# Side-chain changes in a nanobody against a GB1/RHD3-type G domain-containing protein

The starting design is a 116-residue nanobody (VHH), modelled against a largely helical, arginine-rich surface of a GB1/RHD3-type G domain-containing protein from Actinomycetes. The target sequence may represent only one domain. All structures and binding effects here are computed from modelled interfaces, not measured.

Target: MKPRLTFEEHVEMGRALASVRDELLRRNVQLANAYPQSGPPAVPAKKLDQAMRAVEAARTELENALYREHPDTAETTVYYPHSEDRVRF

Starting design: QVQLVESGGGLVQPRGSLRLSCAASGFTFDDAYVSWYRQAPGKEREMVSTIYSAGNSTNYSDSVKGRFTISRDNAKNTVYLHMNSLKPEDTAVYYCNALTRYGDPWGQGTQVTVSS

Computed backbone of the complex, before any changes:
């Protein structure tokens, strides 16, 4: 059987994925300001928006897994860390 | 049960002002990006502004910078779009969207009409 993440691995994953979501939002805004928001030139920004939403869905499911696997230590700041615990690329 | 409730749209003259509201119903913003989009007739929906609910990060499309201000009131669980110096090209249905741990709900839209 495959192991699950340790609590510490959940914490690292949470910080990494929150940072990825934040970066995808920043790049989505950058593209929305660099290209028209309609027609073929808008497609890259729309794809980044889709990616950002998929990362958020994954974080929701991972938070659910955290509470199932580590109920005594789980807390909301694992997958939703404060801004100072995030990496800016 | 998780909903965004928008209000504040209406008819306004050029160079006028409006404030749109987006209130969370059935949940609270806690680590969300809340965005305003707009869609004019016959056009695709476009991003207007985004705010991070747990911090001070705001973003704007270039077409609204300096005229629109996004803000939040966490006690009221509400995000605002303050629209100043309105132009006919700002005429659209404005939608609120939140990217949250509870899903990514959309509001119903509120019509803003700027006519001379």

Numbering is sequential along each chain and follows no antibody scheme. The binder's CDR1 lies against the target's Arg21, Asp22, Leu25, Arg59 and Arg86, while CDR2 meets Leu25, Val29 and Arg86. CDR3 runs along the target helix bearing Arg53, Glu56, Thr60 and Glu63. The framework also takes part, reaching the target's Asn33, Lys46, Arg53 and the loop from Gln37 to Gly39.

Each variant makes one change to the incumbent, the best design so far, and is compared with it.

## p.Asp31Leu

The binder's Asp31, in CDR1, forms salt bridges with the target's Arg21, Arg59 and Arg86 and rests against Tyr80. Does p.Asp31Leu compromise binding?

Yes, predicted binding is far worse, and no reliable pose emerges. Leucine is close to aspartate in size but uncharged, which probably leaves the clustered arginines without a counter-charge.

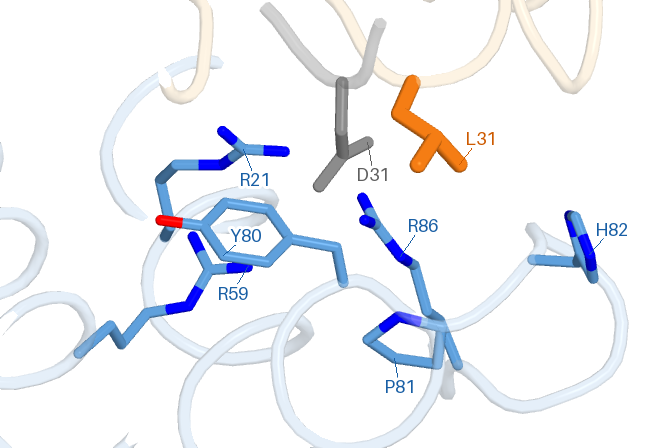
Position 31 in p.Asp31Leu, with the old side chain gray, the new one orange, and target residues including Arg21, Arg59 and Arg86 blue. In every panel, a dashed line is a polar contact in that particular model; the text counts only contacts that most of the models share.

## p.Tyr33Arg

The binder's Tyr33, also in CDR1, lies against the target's Arg21, Asp22 and Leu25 and hydrogen-bonds to Asp22. Suppose p.Tyr33Arg is introduced: what happens to binding?

It is predicted to weaken sharply, with no dependable placement of the nanobody. Arginine could in principle pair with Asp22, but it gives up the aromatic ring and brings positive charge near Arg21.

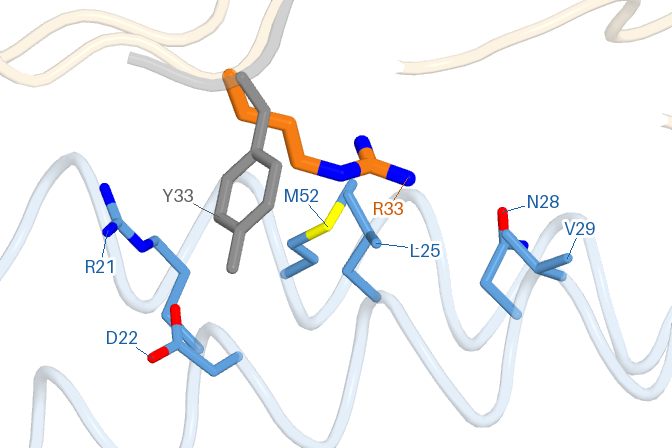
The p.Tyr33Arg variant laid onto the earlier pose, near the target's Arg21, Asp22 and Leu25.

## p.Asp31Tyr

The binder's Asp31 still pairs with the target's arginine cluster beside Tyr80. Does p.Asp31Tyr gain or lose affinity?

It loses a great deal of predicted affinity, and its pose is uncertain. An aromatic ring can stack against arginine, but here that seems a poor substitute for a negative charge.

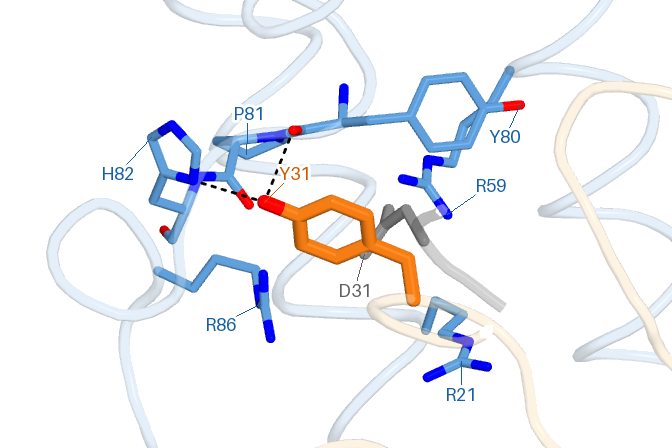
The p.Asp31Tyr change beside the target's Arg21, Arg59, Tyr80 and Arg86.

## p.Asn59Phe

The binder's Asn59, in CDR2, touches the target's Val29. Would a colleague be right to expect poorer binding from p.Asn59Phe?

No, it is predicted to bind more strongly. Phe59 spreads across the target's Leu25, Arg26 and Val29, although the binder's Thr50 slips from Leu25. The ring probably covers this nonpolar stretch of helix better than a small amide can. This variant becomes the incumbent.

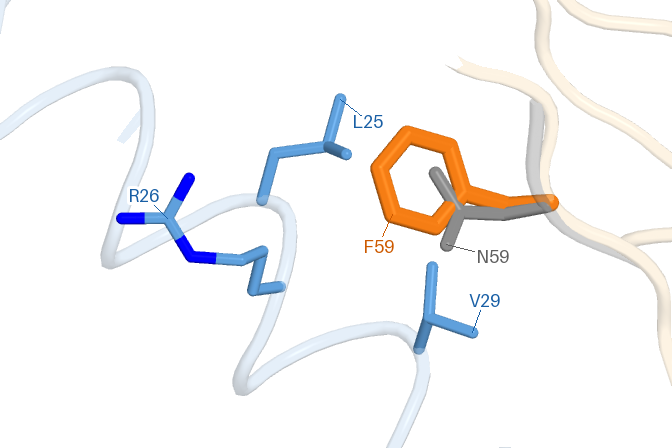
The p.Asn59Phe change with the target's Leu25, Arg26 and Val29.

## p.Asn97Ala

The binder's Asn97, in CDR3, hydrogen-bonds to the target's Arg53. Would one anticipate weaker binding from p.Asn97Ala?

Yes, much weaker binding is predicted. Ala97 keeps no consistent contact with the target. A methyl group cannot accept a hydrogen bond, so the likely cost is the lost link to Arg53.

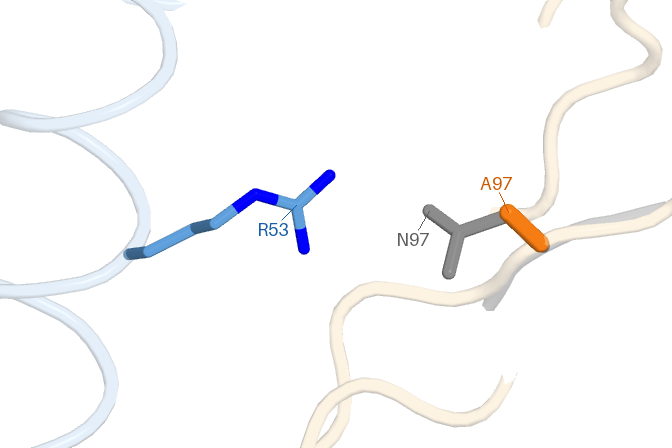
The p.Asn97Ala change and the target's Arg53.

## p.Tyr102Gly

The binder's Tyr102, in CDR3, has no lasting contact with the target. Should we worry that p.Tyr102Gly might wreck binding?

No, it is predicted to enhance it. The backbone of Gly102 hydrogen-bonds to the target's Thr60, taking over from the binder's Arg101. Contacts seen at the start also return: binder Tyr33 against target Asp22, and binder Tyr37 bonded to target Arg53. Glycine's flexibility may let the loop settle more comfortably. The incumbent now carries p.Asn59Phe/p.Tyr102Gly.

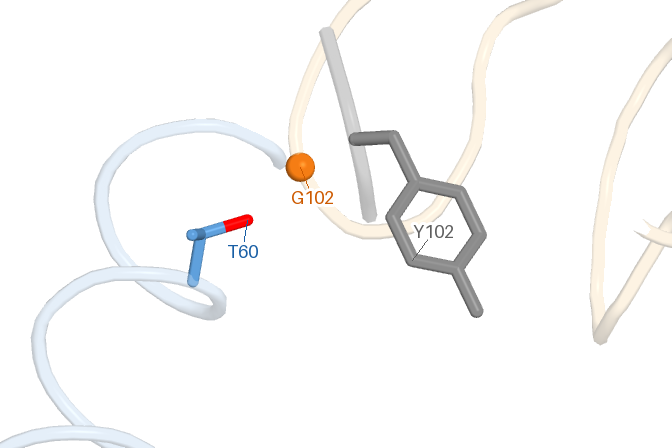
The p.Tyr102Gly change and the target's Thr60.

## p.Asp31Tyr, revisited

In this incumbent, the binder's Asp31 keeps its salt bridges and Tyr80 contact, and also makes a backbone hydrogen bond to the target's Arg21. Does p.Asp31Tyr compromise binding in this setting?

Yes, severely, according to the prediction. Tyr31 finds a place against the target's Thr76 and Tyr80, and the binder's Thr50 regains Leu25. That packing apparently cannot repay the lost salt bridges.

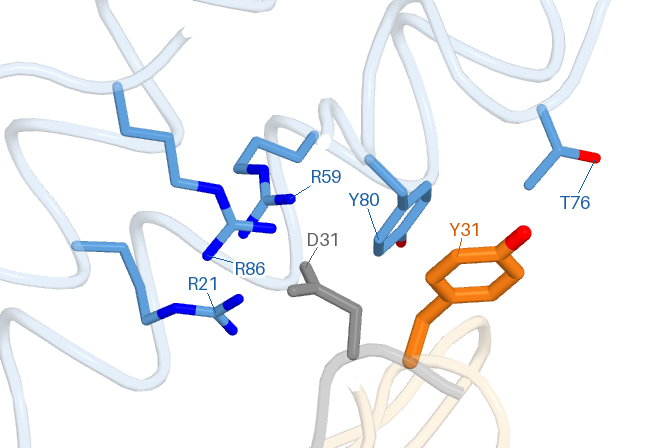
The p.Asp31Tyr change with the target's Arg21, Arg59, Thr76, Tyr80 and Arg86.

## p.Thr50Met

The binder's Thr50, in CDR2, only grazes the target's Leu25. What would p.Thr50Met do to binding?

It would weaken it greatly, by prediction. Met50 does reach Leu25, but the binder's Phe59 loses the target's Arg26, and its Asp31 loses the backbone bond to Arg21. The longer side chain may crowd a patch that Phe59 already covers and shift its neighbours.

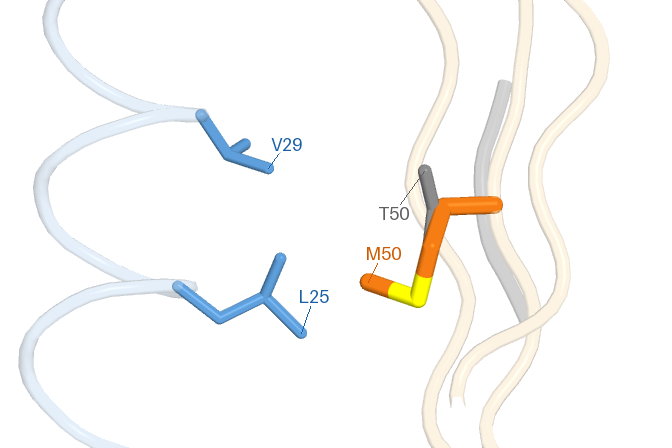
The p.Thr50Met change beside the target's Leu25 and Val29.

## p.Phe59Lys

The binder's Phe59 covers the target's Leu25, Arg26 and Val29. Is affinity gained or lost with p.Phe59Lys?

Predicted affinity falls steeply, and the complex has no convincing arrangement. Lysine lacks the broad nonpolar face of the ring, and its charge is probably unwelcome beside Arg26.

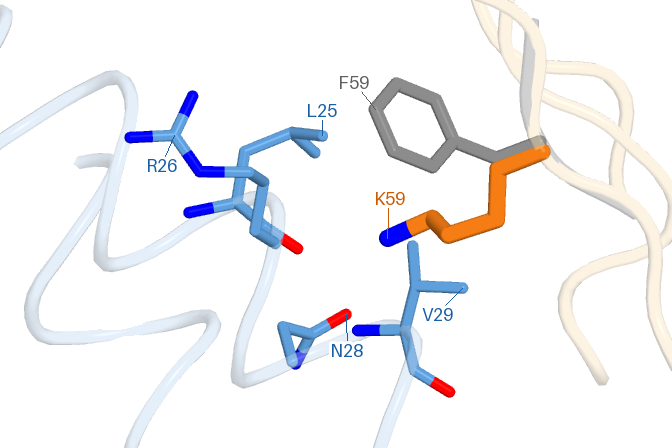
The p.Phe59Lys variant laid onto the earlier pose, near the target's Leu25, Arg26 and Val29.

## p.Asn97Tyr

The binder's Asn97 retains its hydrogen bond to the target's Arg53. Is it true that p.Asn97Tyr binds more poorly than the incumbent?

Yes, far more poorly in the prediction, which yields no trustworthy pose. Tyrosine can form hydrogen bonds, but its hydroxyl sits much farther from the backbone, and the ring may not fit.

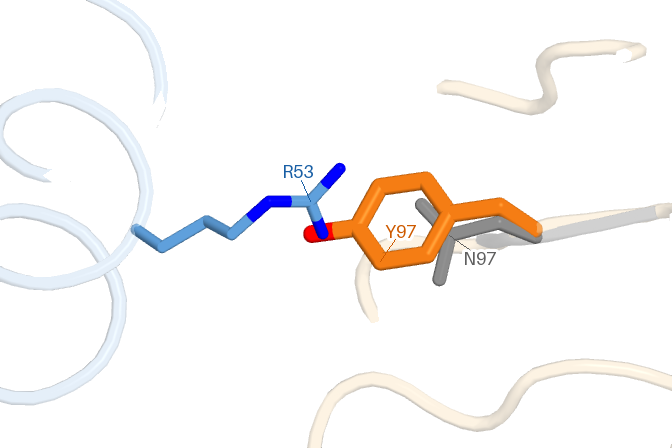
The p.Asn97Tyr variant laid onto the earlier pose, near the target's Arg53.

## p.Asn97Ser

Serine is a smaller polar alternative to the binder's Asn97, the partner of the target's Arg53. Would one expect p.Asn97Ser to bind less well?

Yes, a large loss is predicted. Ser97 makes only glancing contact with Arg53 and is probably too short. Taken with alanine and tyrosine, this suggests that the position needs a hydrogen-bond acceptor at asparagine's reach.

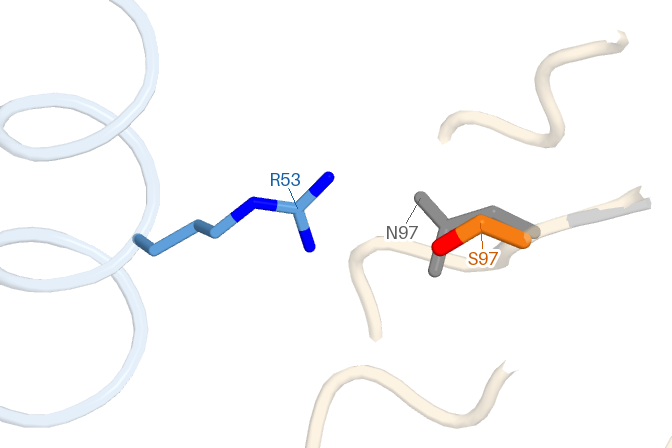
The p.Asn97Ser change and the target's Arg53.

## p.Tyr52Arg

The binder's Tyr52, in CDR2, begins with a hydrogen bond to the target's Arg86, but in the incumbent it merely brushes Arg21 and Arg86. Is p.Tyr52Arg cause for concern?

Yes, binding is predicted to worsen greatly, with no settled pose. Such faint contacts do not explain the loss, but repulsion from the nearby target arginines could.

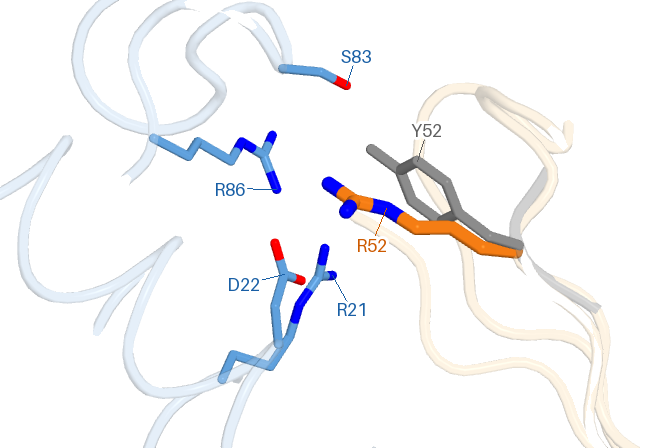
The p.Tyr52Arg variant laid onto the earlier pose, near the target's Arg21, Asp22 and Arg86.

## p.Tyr33Asp

The binder's Tyr33 sits on the target's Arg21, Asp22 and Leu25, hydrogen-bonded to Asp22. Does p.Tyr33Asp compromise binding?

Yes, predicted binding drops heavily and the placement becomes unreliable. Aspartate might attract Arg21, but it would also face Asp22 and offer little cover for Leu25. Neither charge appears to replace the ring.

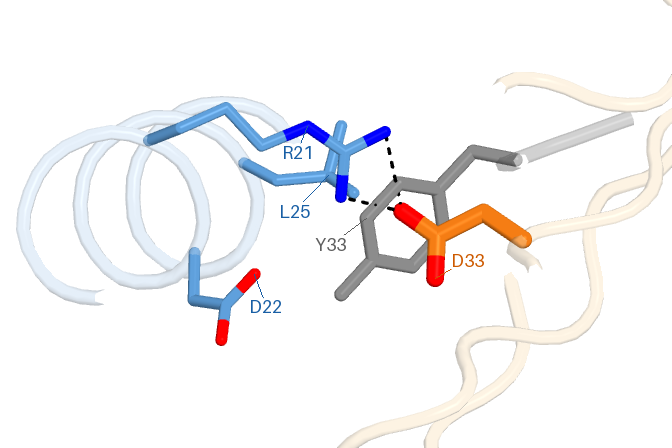
The p.Tyr33Asp change with the target's Arg21, Asp22 and Leu25.

## p.Asp104Glu

The binder's Asp104, in CDR3, forms a salt bridge with the target's Arg53. Suppose p.Asp104Glu lengthens it by a methylene group: what follows?

Binding is expected to be much weaker, and no credible pose is found. The charge is unchanged, so geometry is the likely issue. Arg53 also engages the binder's Tyr37, Asn97 and Leu99, and may have little freedom to follow a displaced carboxylate.

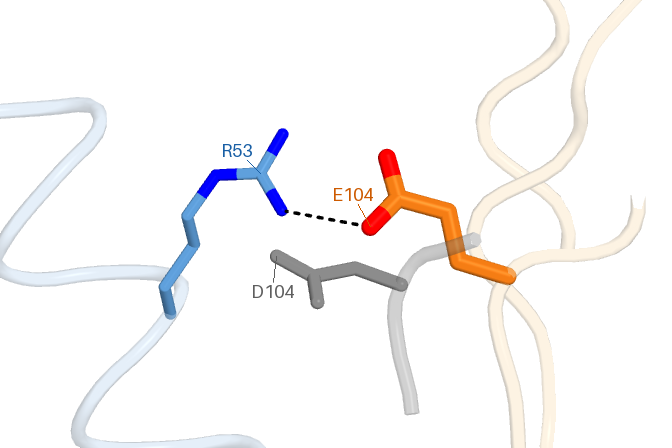
The p.Asp104Glu change and the target's Arg53.

## p.Tyr33Asn

Asparagine is a neutral, polar replacement for the binder's Tyr33, which spans the target's Arg21, Asp22 and Leu25. Does p.Tyr33Asn gain or lose affinity?

It loses heavily in predicted affinity and leaves the pose unresolved. Since positive, negative and neutral replacements all fare badly, the common cause is probably the loss of tyrosine's ring and well-placed hydroxyl.

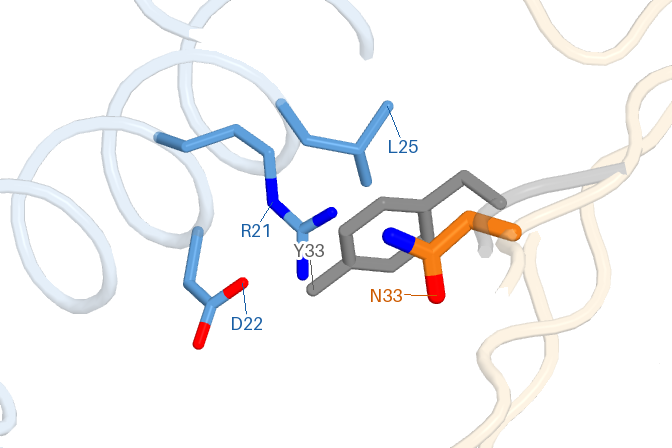
The p.Tyr33Asn variant laid onto the earlier pose, near the target's Arg21, Asp22 and Leu25.

## p.Asp31Arg

The binder's Asp31 pairs with the target's Arg21, Arg59 and Arg86. A colleague expects poorer binding from p.Asp31Arg, which reverses its charge. Does the prediction agree?

Yes, predicted binding is far poorer, with no well-defined pose. Like leucine and tyrosine, arginine removes the counter-charge, and it probably adds repulsion as well.

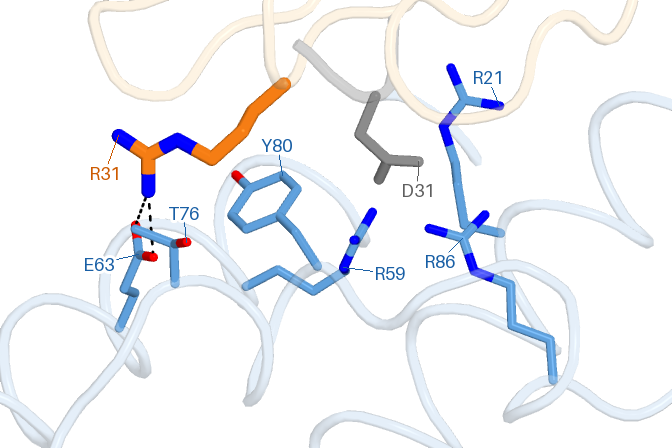
The p.Asp31Arg change among target residues including Arg21, Arg59, Glu63 and Arg86.

## p.Asp104Ala

The binder's Asp104 supplies a negative charge to the target's Arg53. Would one anticipate weaker binding from p.Asp104Ala?

Yes, much weaker binding is predicted, and the nanobody cannot be placed with assurance. Alanine cannot form the salt bridge. Together with the glutamate result, this suggests that both the charge and its position matter.

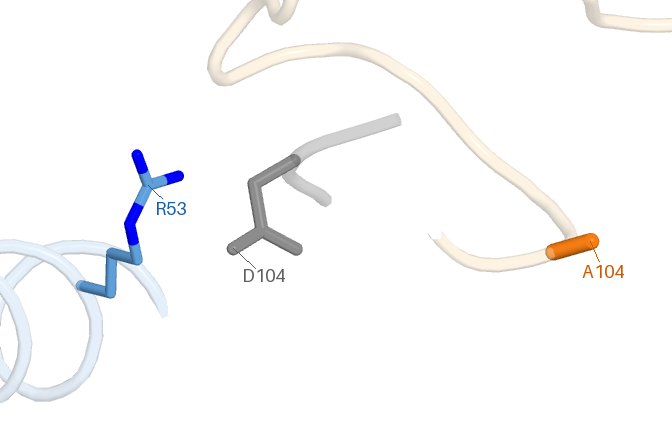
The p.Asp104Ala variant laid onto the earlier pose, near the target's Arg53.

## The resulting design

The best design overall is p.Asn59Phe/p.Tyr102Gly. It is predicted to bind far better than the start, with moderate confidence in the modelled interface.

Final design: QVQLVESGGGLVQPRGSLRLSCAASGFTFDDAYVSWYRQAPGKEREMVSTIYSAGNSTFYSDSVKGRFTISRDNAKNTVYLHMNSLKPEDTAVYYCNALTRGGDPWGQGTQVTVSS

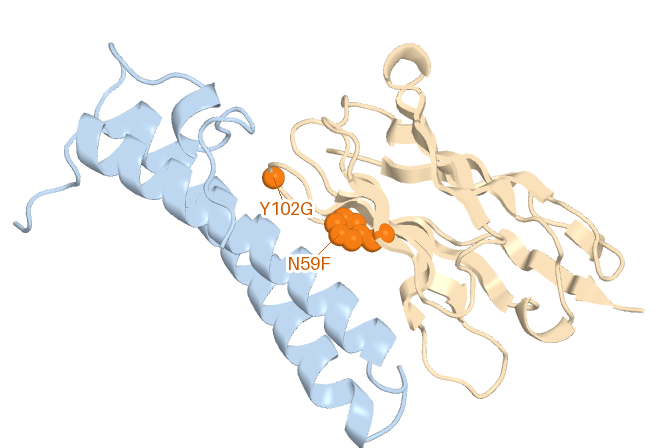
The final complex, with the target pale blue, the binder pale orange, and the side chains changed from the start as orange spheres.

## What this target wants from a binder

The predictions favor precisely placed partners for the target's arginines. Binder Asp31 serves the Arg21, Arg59 and Arg86 cluster, while Asn97 and Asp104 serve Arg53. They also favor aromatic rings along the target helix from Arg21 to Val29: tyrosine at binder position 33, where it also bonds to Asp22, and phenylalanine at 59. Glycine is preferred to tyrosine at binder position 102, where the backbone meets the target's Thr60.

The binder's Leu99, Arg101 and framework residues Tyr37, Glu44, Glu46, Met47, Tyr60 and Asp62 complete the modelled interface, but their preferences are untested.

The predictions disfavor positive charge at binder positions 31, 33, 52 and 59, removal of the acids at 31 and 104, and the added bulk of methionine at 50. Near the target's Arg53, they argue against even conservative changes in side-chain length.